# Substitutions in a minibinder against a Micrococcales MFS protein

The target is a major facilitator superfamily (MFS) profile domain-containing protein from Micrococcales, possibly one domain of it. Its site combines largely hydrophobic helical surfaces with a proline-rich loop. All structures and effects described here are predicted, and none is measured.

Target sequence: MSRSTILRQFAAGVFLVNAVPHGVAGVQGRRFPSPFARPPGRGLSSPTVNVAWSALNAAAGAALLRRDRTTGENAAVGAGAAIMAIFLSLYFEKSDRD

Starting 79-residue binder: DDEDDEDDEEERRERKAELKMQLRMFLQWVFQLEILKDLFGSAGGASEAIVKLLDDQIAEVRASMADAEKELKEIEEEE

Computed backbone of the complex, before any changes:
Amino acid sequence: MSRSTILRQFAAGVFLVNAVPHGVAGVQGRRFPSPFARPPGRGLSSPTVNVAWSALNAAAGAALLRRDRTTGENAAVGAGAAIMAIFLSLYFEKSDRD
Amino acid sequence: DDEDDEDDEEERRERKAELKMQLRMFLQWVFQLEILKDLFGSAGGASEAIVKLLDDQIAEVRASMADAEKELKEIEEEE
């Protein structure tokens, strides 16, 4: 099992989870951080930018997923999803402290 | 006087924690943008403009990382 295949399945999990908050924020008309703010890290991105980023994340995650996944590849998808979800939870918990 | 020192130290600690979390977000964004660049580069065809745009965006995120790293170092040197 190649390391690049495992990394791609991990990345698939990351992209798929990341689509959720950006899509929710976008359809609710809320601003939310994305790498396309100018400059990145300053301010929040518009609802429309977040919808577009969500769609790109969903599409990239779907494109990265293999159809015939081994148990190790399924675990990699799950790990990517879980780690990204935890990171997002921690990131926005710290932001609320401000 | 002690209360002012405690408030200042708490503000520094909070800003330091915020910068560290921002750096992790920037690294995560670079990770995703690099993966996207590989996906569009493998697709071939008219994707060259998209790869260029992604390269430019990665450079902008890395510049924001450098600014955050500089501020973090300045705060740590004041301690």
């Amino acid at each position: 099992m190649s390391r690049s295949t495992i990394l791609r399945q991990f990345a698939a999990g990351v992209f798929l989870v990341n689509a959720v908050p950006h899509g929710v924020a976008g359809v609710q008309g809320r601003r939310f951080p994305s790498p396309f703010a100018r400059p990145p890290g300053r301010g929040l991105s518009s609802p429309t930018v977040n919808v577009a980023w969500s769609a790109l994340n969903a599409a990239a995650g779907a494109a990265l997923l293999r159809r015939d996944r081994t148990t190790g590849e399924n675990a990699a998808v799950g790990a990517g999803a879980a780690i990204m979800a935890i990171f997002l939870s921690l990131y926005f918990e710290k932001s609320d402290r401000d | 006087d002690d209360e002012d020192d405690e408030d200042d130290e708490e503000e520094r600690r909070e800003r330091k924690a915020e910068l560290k979390m921002q750096l992790r977000m920037f690294l995560q964004w670079v990770f995703q943008l690099e993966i996207l660049k590989d996906l569009f580069g493998s697709a071939g065809g008219a994707s060259e403009a998209i790869v260029k745009l992604l390269d430019d965006q990665i450079a902008e995120v890395r510049a924001s990382m450098a600014d955050a790293e500089k501020e973090l170092k300045e705060i740590e040197e004041e301690e």

Each mutant derives from the best design so far, called the parent. Residues belong to the binder unless labelled as the target's.

1. Asp38Glu/Ser47Phe/Ala68Thr alters helix 1, the loop and helix 2, at positions without lasting target contact. Relative to the parent, it makes the predicted interaction stronger. The new residues also lack lasting contacts, so the interface does not explain the gain. This mutant becomes the parent.

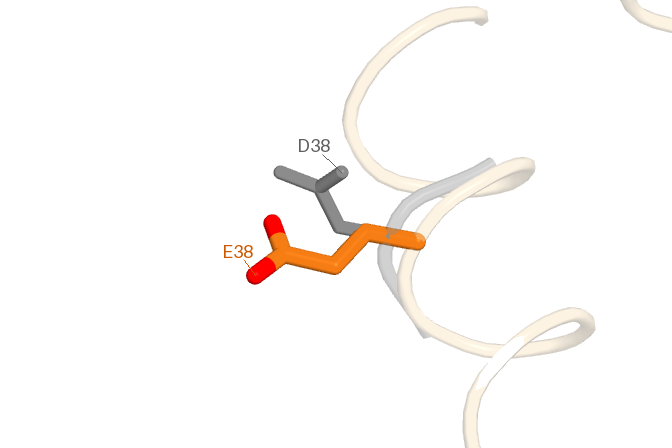
Asp38Glu, old side chain gray and new orange, with no target residue (blue in other close-ups) near enough to draw. Each close-up shows one of several predicted models, with close polar atoms joined by dashes; the text goes by what most predictions agree on, which may be fewer bonds.

2. Phe31Val/Phe40Tyr replaces two helix 1 rings: Phe31 lies against target Leu7, Phe10, Ala11 and Val14, and Phe40 against target Leu56. Predicted affinity goes down. Tyr40 keeps its partner, but Val31 disengages, Gln32 loses its hydrogen bond to target Asn18, and Ile35 leaves target Leu64. Either substitution could be responsible; the added hydroxyl may suit its hydrophobic neighbour poorly.

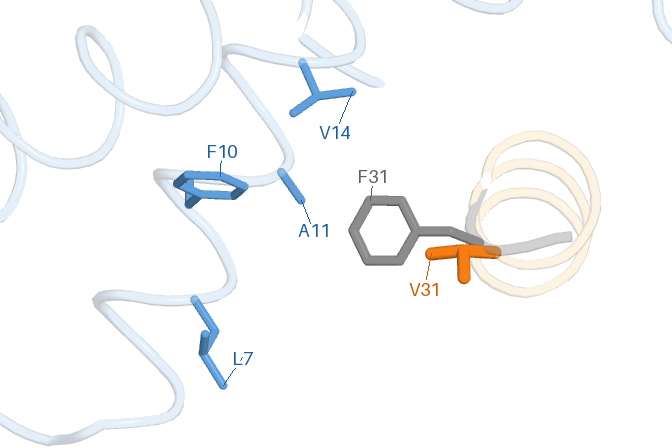
Phe31Val with target Leu7, Phe10, Ala11 and Val14.

3. Ala17Met/Phe31Asn changes Ala17, which has no regular partner, and the same Phe31 ring. The modelled strength of binding grows. Met17 grazes target Lys94, and Gln22 gains contact with target Gly41. Asn31 disengages, and Gln32 and Ile35 lose the same contacts as in mutant 2, so those contacts appear dispensable. Neither substitution can be credited alone, and both pass into the new parent.

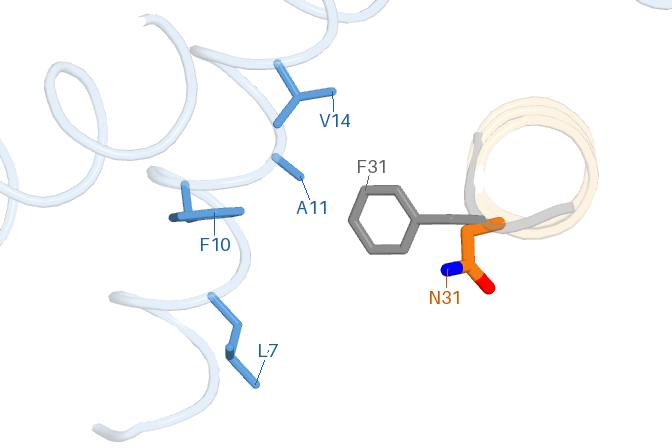
Phe31Asn with target Leu7, Phe10, Ala11 and Val14.

4. Met17Glu/Glu60Gly/Glu78Gln alters Met17, at the edge of target Lys94, Glu60, against target Pro40, and the noncontacting Glu78. Its expected effect is to reduce binding. Glu17 still grazes the lysine, but Gly60 scarcely reaches the proline, which Phe26 and Trp29 also leave despite gaining other loop contacts. Glycine may both remove packing surface and loosen helix 2.

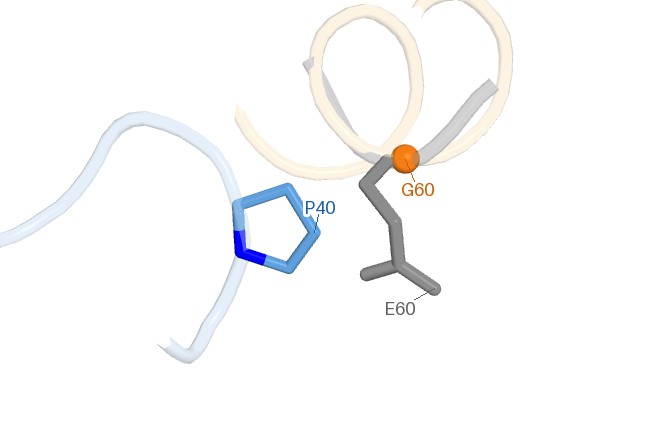
Glu60Gly with target Pro40.

5. Leu33Asp/Ile35Val changes residues resting on target Trp53 and Phe15, respectively. Relative to the parent, it makes the predicted interaction much weaker. No reliable bound arrangement emerges, so new contacts cannot be assigned. Burying a carboxylate against tryptophan is probably costly, and valine offers less surface than isoleucine.

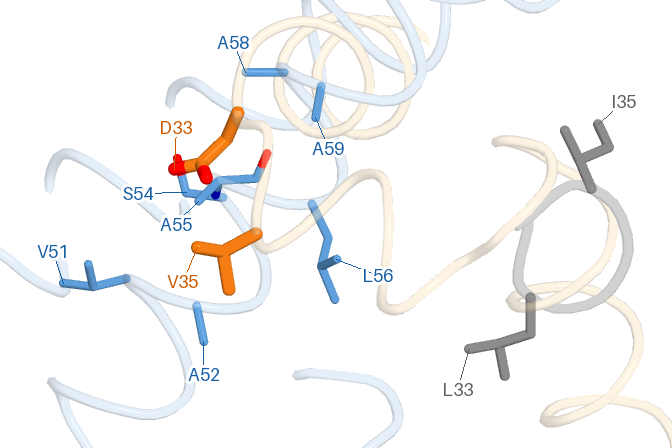
Leu33Asp/Ile35Val laid onto the parent's pose, with target Val51, Ala52, Ser54, Ala55, Leu56, Ala58 and Ala59.

6. Glu18Gln/Leu39Tyr/Gln57Ile alters Glu18, which brushes target Lys94, Leu39, which meets target Ala60 and Leu64, and Gln57, which hydrogen-bonds to the target Pro35 backbone. Predicted affinity goes down sharply. Gln18 and Tyr39 hold no contacts. Ile57 retains packing against target Pro35 and Phe36 but cannot form the bond, and Ser64 loses its own bond to target Pro40. Lost loop anchoring and an oversized residue 39 are both plausible causes.

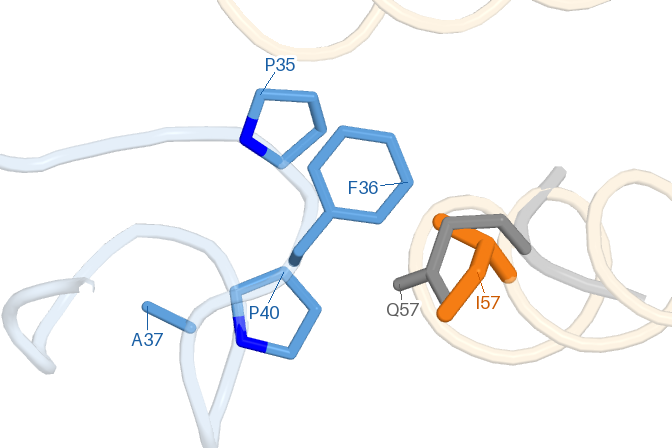
Gln57Ile with target Pro35, Phe36, Ala37 and Pro40.

7. Leu53Tyr/Ser64Val replaces Leu53, which skims target Phe36, and Ser64, which hydrogen-bonds to the target Pro40 backbone. The computed strength of binding shrinks greatly. Tyr53 settles against the phenylalanine, but Val64 only brushes target Pro39, Pro40 and Arg42, and Gln22 leaves target Gly41 and Tyr91. The extra aromatic packing apparently cannot offset the missing serine hydroxyl.

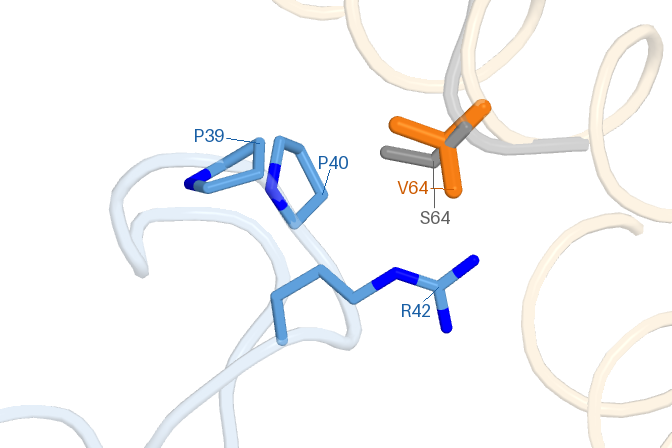
Ser64Val with target Pro39, Pro40 and Arg42.

8. Met25Val/Phe26Glu/Leu39Ile affects three patches: Met25 touches target Phe87 and Tyr91, Phe26 target Pro40 and Gly41, and Leu39 target Ala60 and Leu64. Its predicted effect is to reduce binding severely. The binder cannot be placed with confidence. A charge in place of a ring, or two β-branched residues in the helix, may disrupt the fit.

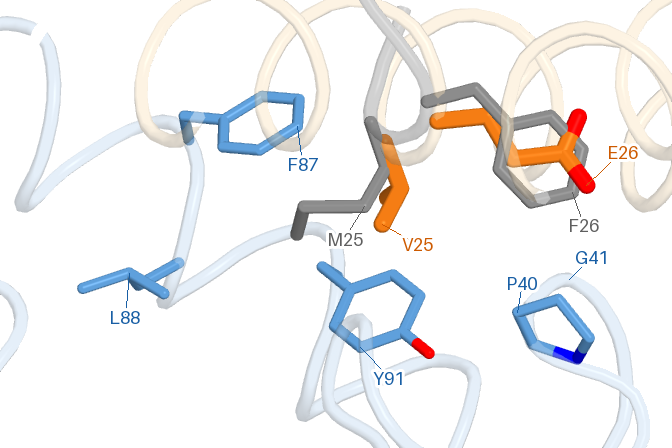
Met25Val/Phe26Glu with target Pro40, Gly41, Phe87, Leu88 and Tyr91.

9. Met21Ala/Phe26Trp/Phe40Trp shortens Met21, which lies on target Phe87 and Tyr91, and enlarges the rings facing target Pro40 and Leu56. It makes the modelled interaction far weaker than the parent's. Ala21 keeps only the tyrosine, Trp26 shifts to target Arg42, Trp40 hardly meets the leucine, and Ser64 loses its hydrogen bond. Alanine may be too short and the tryptophans too bulky.

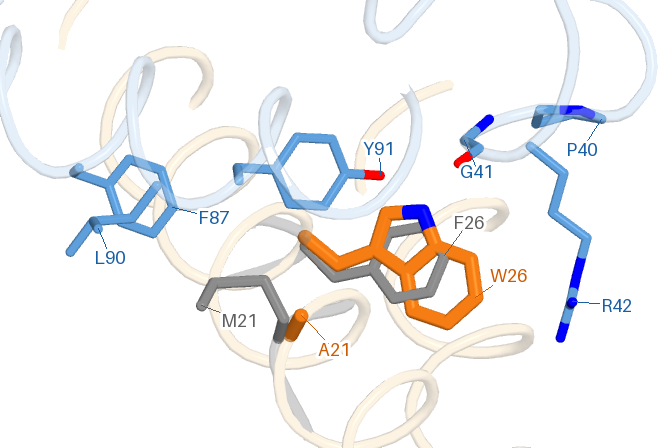
Met21Ala/Phe26Trp with target Pro40, Gly41, Arg42, Phe87, Leu90 and Tyr91.

10. Met25Asn/Leu39Met changes the methionine on target Phe87 and Tyr91 and the leucine on target Ala60 and Leu64. Predicted affinity goes down steeply. Both new residues keep these partners, but Gln22 loses target Gly41 and Tyr91, including a hydrogen bond to the latter. A short polar amide probably covers the aromatic pair less well than methionine.

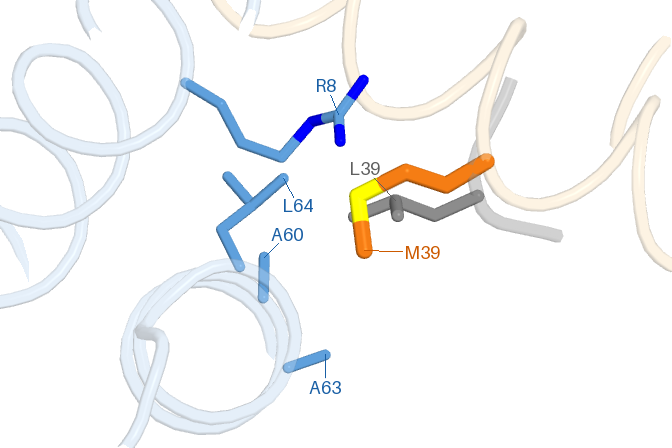
Leu39Met with target Arg8, Ala60, Ala63 and Leu64.

11. Gln28Ile/Asn31Phe/Gln57Thr alters Gln28, against target Met84 and Phe87, the unengaged Asn31, and Gln57, bonded to the target Pro35 backbone. The expected strength of binding persists at about the same level, and the parent is retained. Ile28 keeps both partners, Phe31 reaches target Ala11, and Thr57 contacts target Pro35 and Phe36 without the hydrogen bond. That bond may be dispensable, or added hydrophobic packing may compensate.

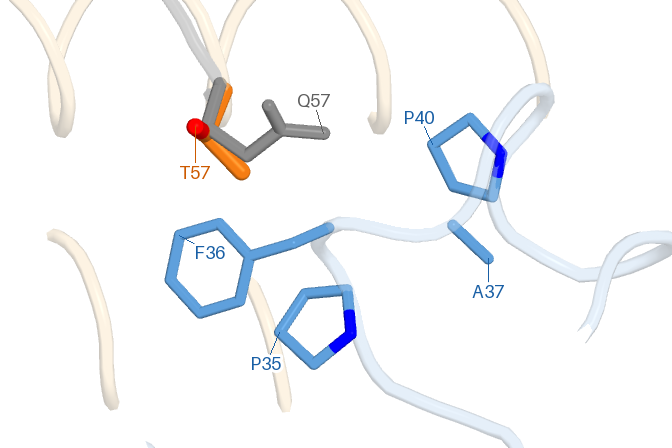
Gln57Thr with target Pro35, Phe36, Ala37 and Pro40.

12. Gln22Met/Glu60Met/Val61Thr replaces Gln22, which touches target Gly41 and hydrogen-bonds to target Tyr91, and two residues against target Pro40. Its computed effect is to reduce binding greatly. No dependable pose results. Losing the amide or placing a hydroxyl beside the proline could contribute, but the effects cannot be separated.

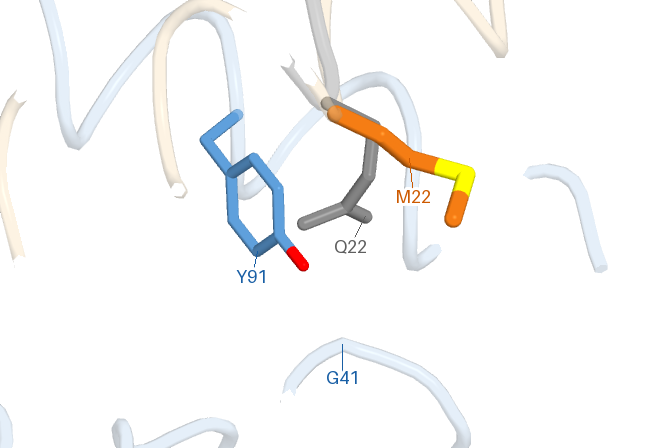
Gln22Met with target Gly41 and Tyr91.

13. Met17Glu/Met25Asn replaces the methionines bordering target Lys94 and covering target Phe87 and Tyr91. Relative to the parent, it makes the predicted interaction much weaker. The new residues keep those neighbours, while Gln22 again loses target Gly41 and Tyr91. The resemblance to mutant 10 points toward the shared Asn25.

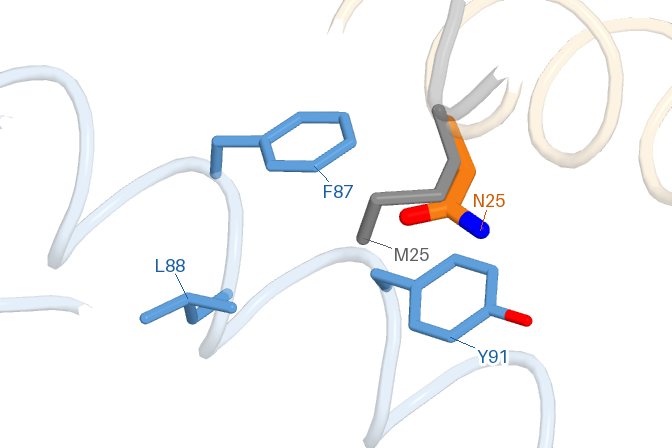
Met25Asn with target Phe87, Leu88 and Tyr91.

14. Met25Asn/Glu60Gly alters the methionine on target Phe87 and Tyr91 and the glutamate on target Pro40. Predicted affinity goes down markedly. Asn25 stays against the rings, Gly60 has only marginal contact, and Gln22 loses the same partners. Every Asn25 mutant fares much worse than the parent, whereas Glu17 and Gly60 together cost less in mutant 4. This implicates Met25Asn, although it is not tested alone.

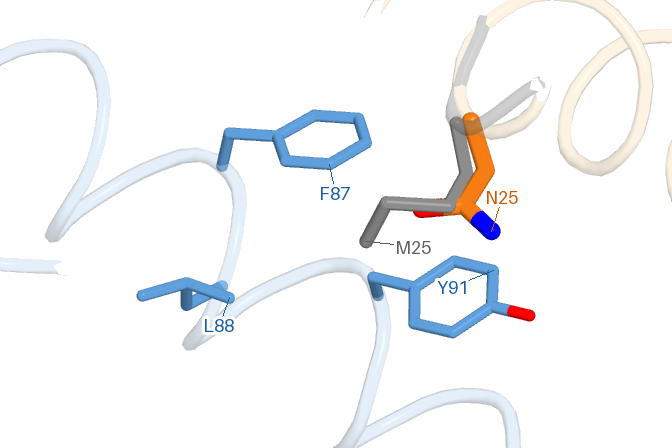
Met25Asn beside target Phe87, Leu88 and Tyr91.

15. Met21Ile/Ser64Val changes the other methionine on target Phe87 and Tyr91 and the serine bonded to target Pro40. The modelled strength of binding shrinks drastically. Ile21 leaves the phenylalanine and contacts target Leu90, Tyr91 and Lys94. Val64 touches the proline without bonding, and Phe26 leaves it, although Thr68 gains a hydrogen bond to target Arg42. As in mutant 7, losing the serine is a likely contributor.

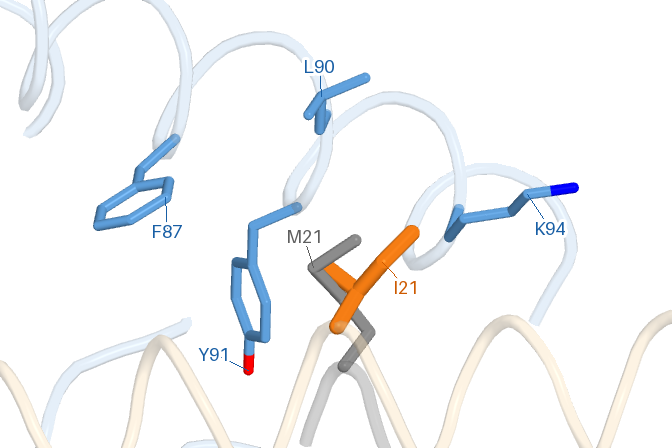
Met21Ile with target Phe87, Leu90, Tyr91 and Lys94.

16. Glu18Trp/Trp29Asp replaces Glu18, which grazes target Lys94, and Trp29, which spans target Ser34, Pro35, Pro40 and Gly41. It does essentially nothing to predicted binding, and the parent stays. Asp29 keeps only target Pro35, while Trp18 lies against target Tyr91, Lys94 and Ser95. Gln22 moves its hydrogen bond from target Tyr91 to the target Gly41 backbone. New helix packing may balance the loss at the loop.

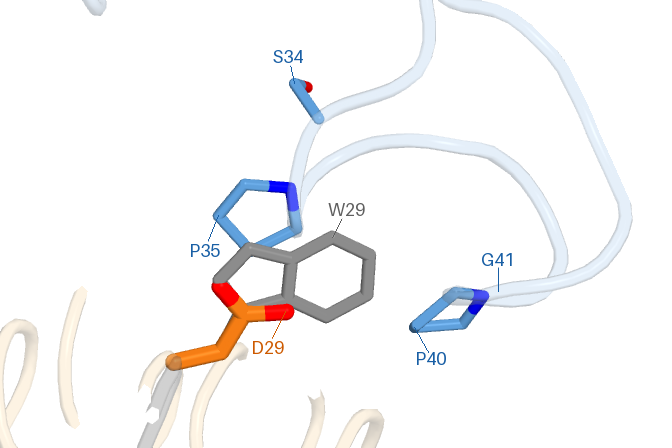
Trp29Asp with target Ser34, Pro35, Pro40 and Gly41.

The best design is mutant 3, carrying Ala17Met/Phe31Asn/Asp38Glu/Ser47Phe/Ala68Thr. Its interface is modelled with confidence, and it is predicted to bind far better than the start, although the substituted residues make too little direct contact to explain why.

Final sequence: DDEDDEDDEEERRERKMELKMQLRMFLQWVNQLEILKELFGSAGGAFEAIVKLLDDQIAEVRASMADTEKELKEIEEEE

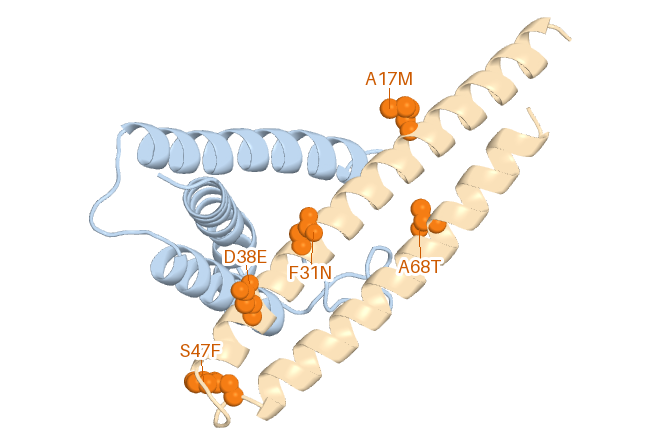
The final complex, target pale blue and binder pale orange, with side chains that differ from the start as orange spheres.

The predictions favor a largely hydrophobic face on helix 1. Flexible Met21 and Met25 cover target Phe87 and Tyr91, while Leu33, Ile35 and Leu36 cover target Phe15 and Trp53. Leu39 meets target Ala60 and Leu64, and Phe40 meets target Leu56. The amides of Gln22 and Gln32 add hydrogen bonds to target Tyr91 and Asn57. At the loop, the predictions favor surrounding target Pro40 with aromatic Phe26, the side chains of Glu60 and Val61, and a small hydrogen-bond donor at position 64.

Position 31 needs no ring, and Gln28, Trp29 and Gln57 can be replaced in certain combinations without predicted gain or loss. Because every mutant combines substitutions, individual cautions remain inferences. The best supported are to avoid asparagine at 25 and valine at 64, followed by glycine at 60, a charge at 26 or 33, and bulkier side chains at 26, 39 or 40.